# Fitting an antibody to an ArsR-type domain

The starting design is an antibody Fv modelled against an HTH ArsR-type domain-containing protein from Bacillota. Its heavy chain lies against the target's helices and neighbouring loops, while its light chain covers the strands.

Target: MEVKTDAHKAYMIQKAQLIKAMAHPIRLCVLDELIQNGEKNVSQINDCMGVSQSNLSQHLSKLRDLGIVESTKLGNQIYYRCEREDVIAIVNVIMRGER

Starting design: VH: EVQLVESGGGLVQPGGSLRLSCAASGLILLNALMRWVRQAPGKGLEWVSLIIGRRNIKYADSVKGRFIISRHNSKNILYLQMNSLRAEDTAVYFCARQIGKGALDVWGQGTAVTVSA VL: DIQLTQSPSFLSASVGDRVTITCRASQGVEDWLAWYQQKPGRAPKLLIYAASTLQSGVPSRFSGSGSGTVFTLTISSLQPEDFATYYCQQSLLGLITFGQGTKLEIK

Backbone model:
Amino acid sequence: MEVKTDAHKAYMIQKAQLIKAMAHPIRLCVLDELIQNGEKNVSQINDCMGVSQSNLSQHLSKLRDLGIVESTKLGNQIYYRCEREDVIAIVNVIMRGER
Amino acid sequence: EVQLVESGGGLVQPGGSLRLSCAASGLILLNALMRWVRQAPGKGLEWVSLIIGRRNIKYADSVKGRFIISRHNSKNILYLQMNSLRAEDTAVYFCARQIGKGALDVWGQGTAVTVSA
Amino acid sequence: DIQLTQSPSFLSASVGDRVTITCRASQGVEDWLAWYQQKPGRAPKLLIYAASTLQSGVPSRFSGSGSGTVFTLTISSLQPEDFATYYCQQSLLGLITFGQGTKLEIK
């Protein structure tokens, strides 16, 4: 019981933090775009929810800081991608018609 | 527990076509990052193709326009349709699952393709 | 395209030796580098990913180091089962390239 409680608590905290990070219309749209269409920079994503590039950049930075997306620099631009199997699975389930 | 089994290799003439299959167990291909990698006899490894999700598909320049990667989600089978085959396509073809930072942690045993007259 | 050059291409060593293989990238790949072991007639086996992270089930005598453009794979005490060909791999831009391989043989 005690061993289960400590490891179980840490596991639940970790999973809750993932769901919390995804629980936003802009971040969910961005994740689906990156998963289904490949890596993109901010200007290539800008039709998600009709928001500014600076607002999109803030959401992308949050997802990157949490380890949900990765970024690489190519020339003068930063490209983002989502390659976590657990995130892909959640997005695929939530977006049902996207299978 | 995760297993990948390639099939469909064989002998084919130049200009011919062949479809490779990769049957997966212990993972759901729709949610995975999958690659094809080949190895010519006595040579090193060469990446061929990638599929993630529905539309994130990439090809090596050497096969672009001739090879088509695809996935049957309910059967959990990955495919590589190889058209307009050339002698330089002769290789053992592997399917592999990608994990973080692009590493390939699970590989099939490979299926051999020979392109000769 | 990012090219990977391994050195040496061929290495002869004895059981118990410390072996180092170098992989040099034509441009920086950060830590997006992996190492594989391949025996004849077999699929490659992942040893190291993210430059220095040991894959589960791989003996601790294997280690990886480096970042950017120069990376090393080290086997601290060579065992009989370690005679194989070794490949480095980068994937920074989603396009994978492999080094040409290093064949490690018994002396």
């Amino acid at each position: 019981m005690e061993v289960k409680t400590d490891a179980h608590k840490a596991y639940m905290i970790q999973k809750a933090q993932l769901i919390k990070a995804m629980a936003h219309p802009i971040r969910l749209c961005v994740l689906d775009e990156l998963i289904q269409n490949g890596e993109k920079n901010v200007s290539q994503i800008n039709d998600c929810m009709g928001v500014s590039q600076s607002n999109l950049s803030q959401h992308l930075s949050k997802l990157r800081d949490l380890g949900i997306v990765e970024s690489t620099k190519l020339g003068n631009q930063i490209y983002y991608r989502c390659e976590r199997e657990d995130v892909i699975a959640i997005v695929n389930v939530i977006m049902r018609g996207e299978r | 527990e995760v297993q990948l089994v390639e099939s469909g290799g064989g002998l084919v003439q130049p200009g011919g076509s062949l479809r490779l299959s990769c049957a997966a167990s212990g993972l759901i291909l729709l949610n995975a990052l999958m690659r094809w990698v080949r190895q010519a006899p006595g040579k090193g490894l060469e990446w061929v193709s990638l599929i993630i999700g529905r539309r994130n598909i990439k090809y090596a320049d050497s096969v672009k326009g001739r090879f088509i990667i695809s996935r049957h989600n309910s059967k959990n089978i990955l495919y590589l349709q190889m058209n307009s085959l050339r002698a330089e396509d002769t290789a053992v073809y592997f399917c592999a699952r990608q994990i973080g930072k692009g590493a390939l942690d699970v590989w099939g045993q490979g299926t051999a393709v020979t392109v000769s007259a | 395209d990012i090219q990977l050059t391994q050195s040496p291409s061929f290495l002869s060593a004895s059981v118990g030796d410390r072996v180092t293989i170098t992989c040099r990238a034509s441009q920086g790949v950060e830590d997006w580098l992996a190492w594989y072991q391949q025996k004849p007639g077999r699929a490659p086996k992942l040893l190291i990913y993210a430059a220095s992270t040991l894959q589960s089930g791989v003996p601790s005598r294997f280690s990886g180091s480096g970042s950017g453009t120069v990376f090393t794979l080290t086997i601290s005490s060579l065992q009989p089962e370690d005679f194989a060909t070794y490949y480095c791999q980068q994937s920074l831009l989603g396009l994978i390239t492999f080094g040409q391989g290093t064949k490690l043989e018994i002396k």

Binder residues carry H: or L: for the heavy or light chain, target residues have no prefix, and numbering is sequential along each chain. Every structure and outcome here is computed, not measured.

Charge pairs are prominent: H:Arg54 meets Glu98, H:Lys58 meets Glu39, H:Arg97 meets Glu85, and H:Lys101 meets Glu70. Among them, H:Leu33 and H:Ile52 rest against Glu83, H:Asn31 hydrogen-bonds to Asn92, and the CDR-H2 backbone bonds to Gln36. Over the strands, L:Trp32 lies on Glu70 and Arg81, L:Leu92 on Thr72, and L:Leu93 on Leu74.

Each variant is built on and compared with the template, the best design so far.

## The heavy chain around Glu83 and Asn92

With H:L33F/L:W32E, computed binding goes down sharply. The model cannot place this variant reliably, so only the old contacts offer clues. Phenylalanine may crowd the spot where H:Leu33 meets Glu83 and Ile88, while glutamate replaces a broad ring with a negative charge near Glu70.

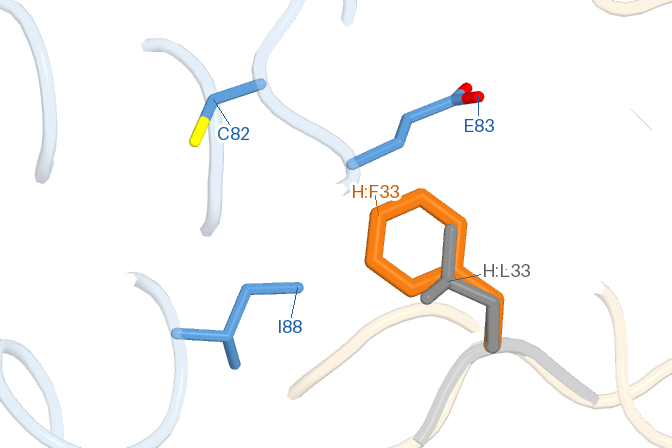
H:L33F overlaid on the template pose near Glu83 and Ile88, with the old side chain gray, the new one orange and target residues blue. Here and below, any dashes link polar atoms that lie close in one sampled model; the description keeps to bonds found in a majority of the models.

H:L33I/H:I52G/H:I99V/H:K101P is predicted to bind far more weakly, and its pose is uncertain. Glycine removes the side chain that H:Ile52 rests on Glu83, and proline cannot reproduce the H:Lys101 salt bridge to Glu70. Isoleucine also moves the branch point at H:33, while H:Ile99 has no steady contact to lose.

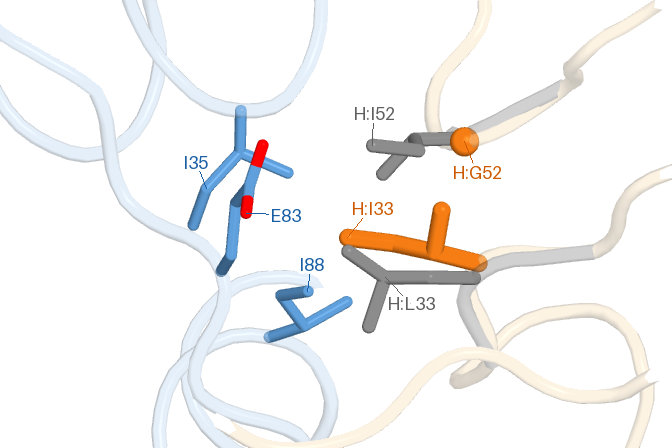
H:L33I/H:I52G overlaid on the template pose, with Ile35, Glu83 and Ile88.

Predicted affinity decreases greatly for H:N31W/H:R54Y. In the template, H:Asn31 touches Ala89 and bonds to Asn92, while H:Arg54 pairs with Glu98. Tryptophan may be too large to sit against that helix, and tyrosine lacks the charge, but there is no dependable pose to check either idea.

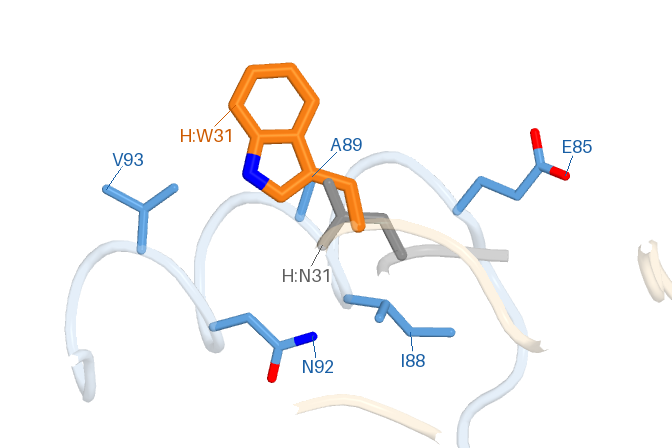
H:N31W beside Ile88, Ala89 and Asn92.

H:A32T/H:L33I/H:I52G/H:K101P sends computed binding far down, with no settled placement. H:Ala32 only grazes Glu85 in the template. The other three mutations recur from the earlier four-mutation variant, which casts suspicion on that group and its contacts with Glu83, Ile88 and Glu70 without singling out a member.

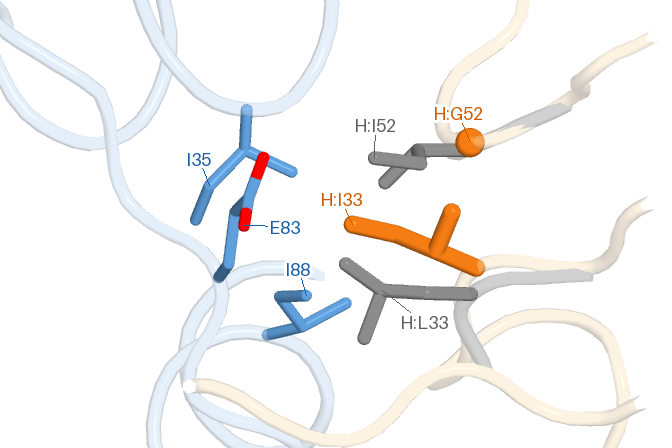
H:L33I/H:I52G from this variant on the template pose, near Ile35, Glu83 and Ile88.

## CDR-H2 at Gln36

H:R55S/L:L95R is predicted to bind more tightly and becomes the template. H:Arg55 bonds to Asn37 and, backbone to backbone, to Gln36; serine instead offers its hydroxyl to the Gln36 backbone. A short polar group plausibly suits this helix end. Elsewhere, L:Glu30 gains contacts with Thr72 and Lys73, H:Asn56 shifts its packing from Gly38 to Gln36, and H:Lys58 loses its salt bridge. Neither residue at L:95 steadily touches the target, but an indirect contribution remains possible.

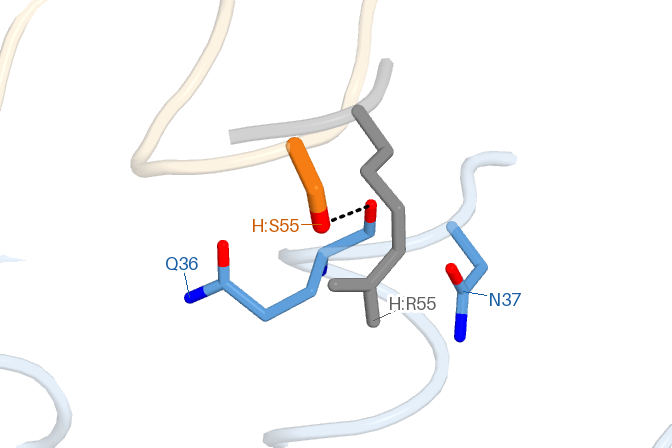
H:R55S next to Gln36 and Asn37.

Adding H:N31V/H:S55H decreases predicted affinity steeply and leaves the docking unresolved. Valine cannot make the side-chain hydrogen bond from H:31 to Asn92, and histidine puts a ring where serine meets the Gln36 backbone. Either could be costly.

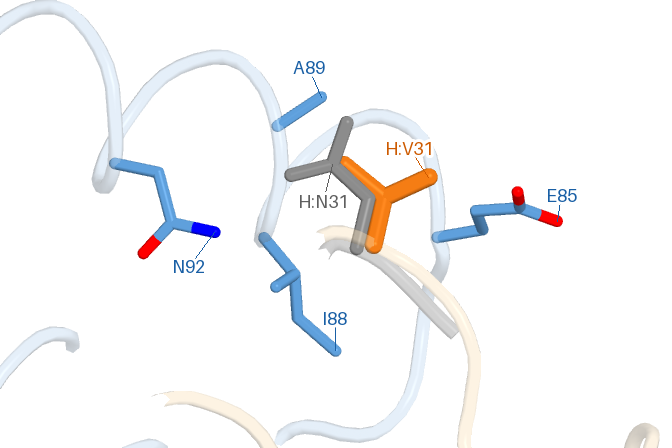
H:N31V superimposed on the template pose by Ala89 and Asn92.

## The strands and neighbouring loops

Computed binding goes down a long way with L:E30I/L:L93V. Isoleucine at L:30 gives up both the Thr72 packing and the hydrogen bond to the Lys73 backbone, which its nonpolar side chain cannot form. L:Leu93 rests on Glu39 and Tyr79 in this template, whereas the shorter valine touches Leu74. The H:Lys101 salt bridge and the L:Leu92 backbone bond to Thr72 also disappear, suggesting a wider loosening along the strands.

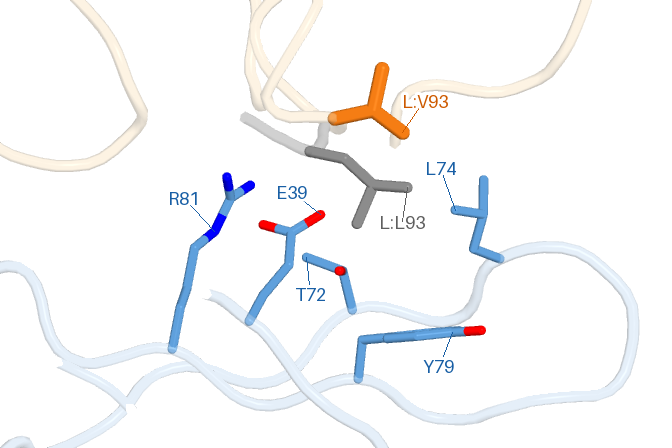
L:L93V among Glu39, Leu74 and Tyr79.

For H:S55R/H:K58N/H:Q98E/L:S91N, predicted affinity decreases markedly, and no trustworthy pose emerges. H:Gln98 hydrogen-bonds to Glu83, so glutamate there could set two negative charges against each other. That is only one candidate, since the variant also alters residues that bond to Gln36 (H:Ser55), brush Glu39 (H:Lys58) and bond to Arg81 (L:Ser91).

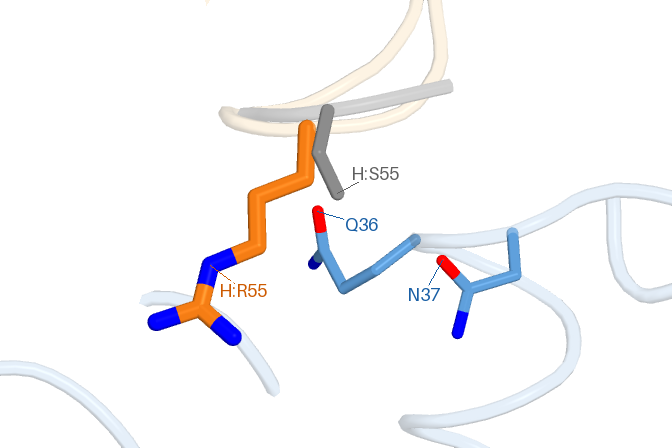
H:S55R placed on the template pose beside Gln36 and Asn37.

With L:E30Q/L:W32F/L:S91A/L:G94S, predicted affinity increases, and all four mutations carry forward. Three preserve existing contacts: L:Gln30 with Thr72 and Lys73, L:Phe32 with Glu70, Thr72 and Arg81, and the L:Ala91 backbone with Arg81. L:Ser94 keeps glycine's backbone bond to Glu39 and adds one from its hydroxyl. In the heavy chain, H:Leu30 now touches Glu98, and H:Arg54 regains its salt bridge there. The added bond and the removal of a negative charge near an acidic surface may both help, though no mutation is tested alone.

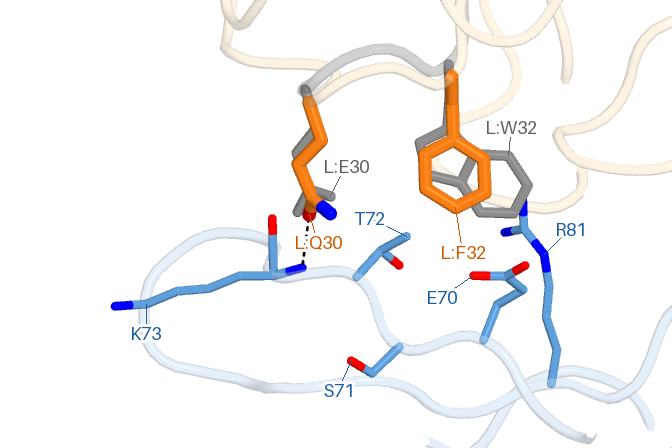
L:W32F/L:E30Q against Glu70, Thr72, Lys73 and Arg81.

H:G53H/L:L92P is predicted to bind much more weakly. The contacts do not readily explain this. Where glycine only skims Gln36, histidine bonds to Asn92 and Glu98, and L:Pro92 retains the backbone bonds to Thr72 and Arg81 while adding Leu74. H:Leu30 does lose its hold on Asn92 and Glu98. Replacing a flexible glycine or inserting a rigid proline might also strain the loops.

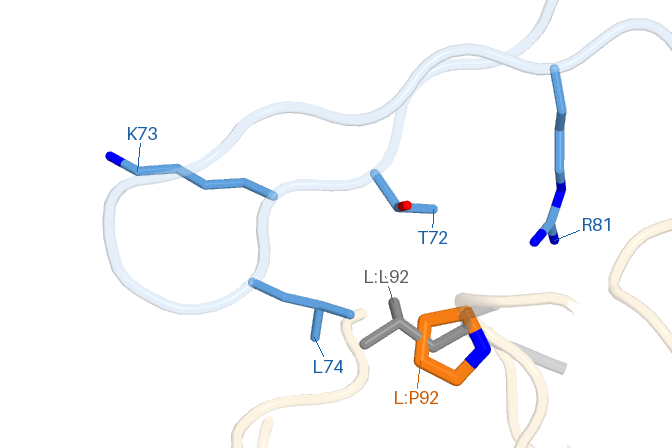
L:L92P with Thr72, Leu74 and Arg81.

## The turn from Gln36 to Glu39

H:R54Y/H:S55R leaves computed binding about the same, so the template stays. H:Tyr54 keeps the backbone bond to Gln36 and lies against Gln36 and Gly97. It sheds both the Glu98 salt bridge and a close approach to the like-charged Arg96. H:Arg55 bonds to Gln36 through its backbone but brings its own charge near Arg99. These gains and losses may roughly cancel.

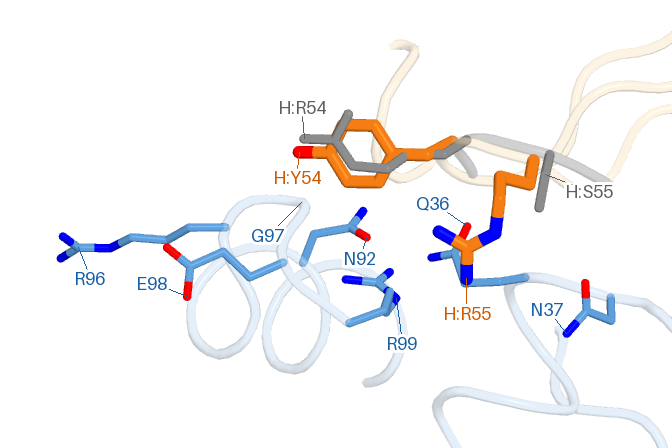
H:R54Y/H:S55R near Gln36, Arg96, Glu98 and Arg99.

Predicted affinity decreases with H:S55K/L:S94D. Lysine loses serine's bond to the Gln36 backbone and makes only glancing contact. Aspartate at L:94 keeps the backbone bond to Glu39 but replaces a hydrogen-bond donor with a carboxylate, which probably repels that glutamate. H:Leu33 also slips off Glu83 and Ile88, although CDR-H3 gains backbone bonds to Glu83.

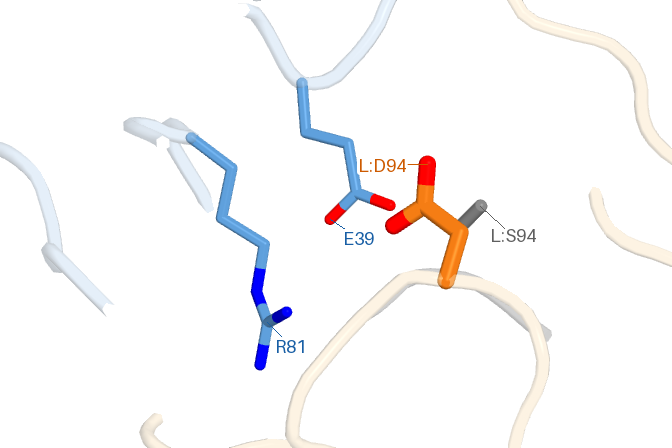
L:S94D beside Glu39 and Arg81.

H:N56L/L:L92A is expected to bind more weakly. H:Leu56 sits against Asn37 and Gly38 without asparagine's backbone bond to Gln36, and H:Arg54 loses its own bond there too. A side-chain swap can evidently disturb backbone contacts. L:Ala92 keeps its backbone bonds but seems too short to pack against Thr72.

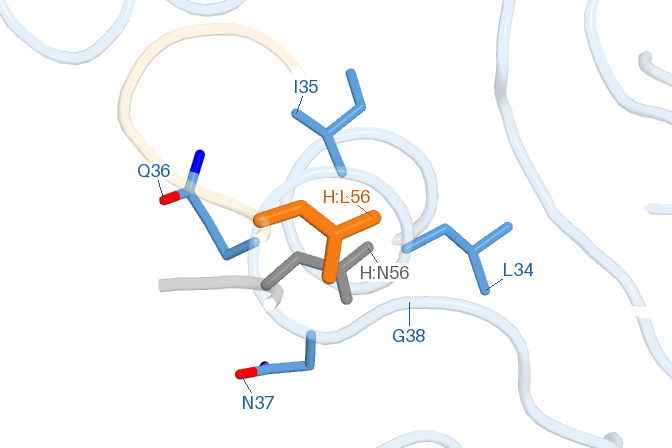
H:N56L alongside Gln36, Asn37 and Gly38.

## The light chain from Glu70 to Leu74

Computed binding goes down for H:S55R/L:Q30E/L:F32W/L:S94G, which restores four starting residues. L:Glu30 and L:Trp32 keep the same partners, but L:Gly94 lacks the hydroxyl for Glu39, and H:Arg55 leans on Gln36 without bonding to it. Packing by H:Arg54 and H:Lys101 also thins. This supports the four template residues as a group, with the serines' hydrogen bonds a plausible reason.

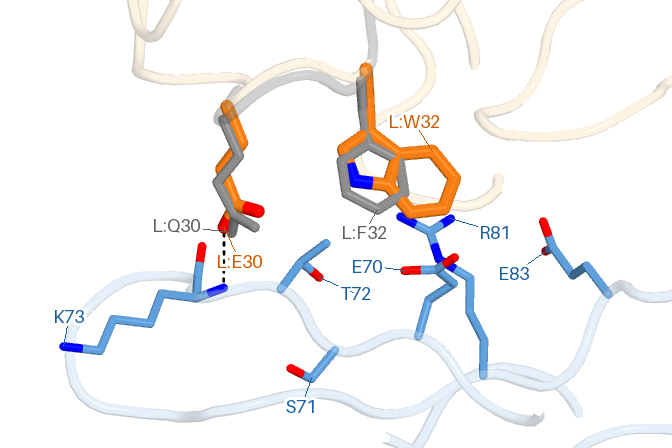
L:F32W/L:Q30E facing Glu70, Thr72, Lys73 and Arg81.

H:A32S/H:K101R/L:Q30N/L:F32Y brings a decrease in predicted affinity. Arginine at H:101 keeps the charge but loses the Glu70 salt bridge, while L:Tyr32 trades packing against that glutamate for a hydrogen bond. The shorter L:Asn30 still reaches the Lys73 backbone but no longer rests on Thr72. H:Ser32, like alanine, scarcely meets Glu85. Even conservative swaps appear to upset the geometry here.

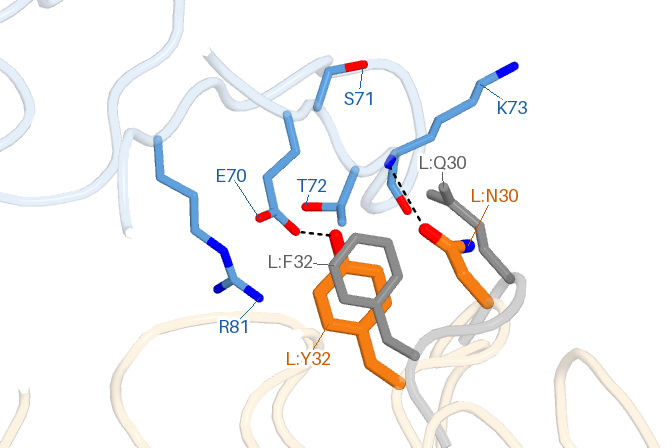
L:F32Y/L:Q30N with Glu70, Thr72, Lys73 and Arg81.

L:Q27L/L:L93Y is predicted to bind far more weakly, with no reliable pose. L:Gln27 only brushes Leu74, whereas L:Leu93 sits against Glu39 and Tyr79. Crowding by tyrosine is therefore a reasonable guess, although the two mutations cannot be separated.

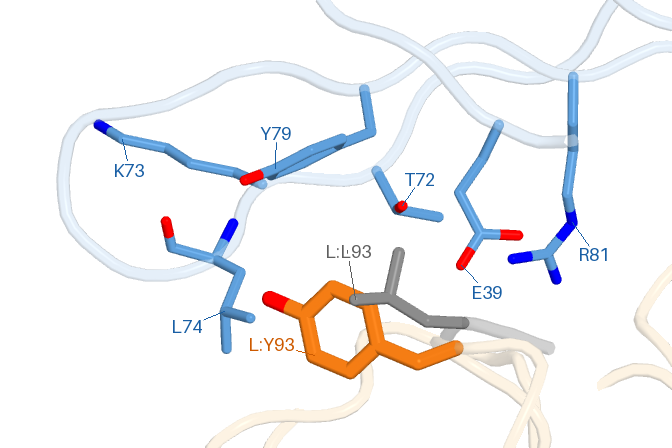
L:L93Y overlaid on the template pose among Glu39, Leu74 and Tyr79.

## The whole interface

The best design carries H:R55S/L:E30Q/L:W32F/L:S91A/L:G94S/L:L95R. It is predicted to bind much more tightly than the start, with a confidently modelled interface.

Final design: VH: EVQLVESGGGLVQPGGSLRLSCAASGLILLNALMRWVRQAPGKGLEWVSLIIGRSNIKYADSVKGRFIISRHNSKNILYLQMNSLRAEDTAVYFCARQIGKGALDVWGQGTAVTVSA VL: DIQLTQSPSFLSASVGDRVTITCRASQGVQDFLAWYQQKPGRAPKLLIYAASTLQSGVPSRFSGSGSGTVFTLTISSLQPEDFATYYCQQALLSRITFGQGTKLEIK

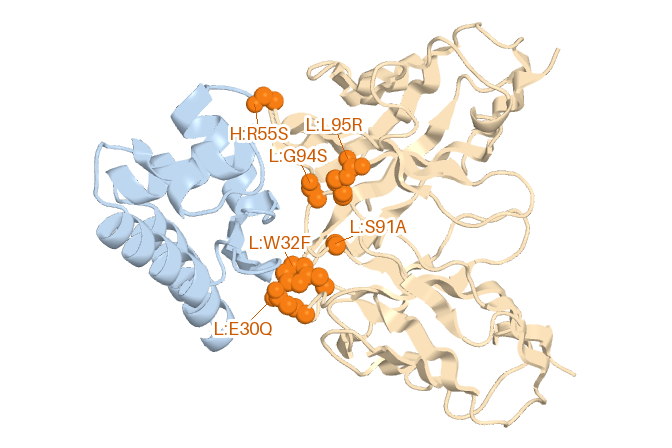
The final complex, with the target pale blue, the binder pale orange and side chains that differ from the start as orange spheres.

## What this target wants

Because every variant combines mutations, preferences at single positions are inferences. Along the strands, the predictions favor a polar side chain of glutamine's length at L:30 for Thr72 and Lys73, an aromatic ring such as phenylalanine at L:32, and leucines at L:92 and L:93. Glu39 appears to suit a small hydrogen-bond donor at L:94.

On the heavy side, they favor retaining H:Arg97 and H:Lys101 opposite Glu85 and Glu70, neutral H:Gln98 and aliphatic H:Leu33 and H:Ile52 near Glu83, and polar H:Asn31 at Asn92. CDR-H2 does best when it keeps its hydrogen bonds to Gln36, with serine at H:55 and asparagine at H:56. There is some latitude, since tyrosine and arginine at H:54 and H:55 serve about as well as arginine and serine.

The predictions argue against acidic side chains facing Glu39, Glu70 or Glu83, nonpolar replacements for hydrogen-bonding residues, large rings at H:31, H:33 or L:93, and proline at H:101 or L:92. They favor modest changes that keep the existing packing and give the target's polar groups a well-placed partner.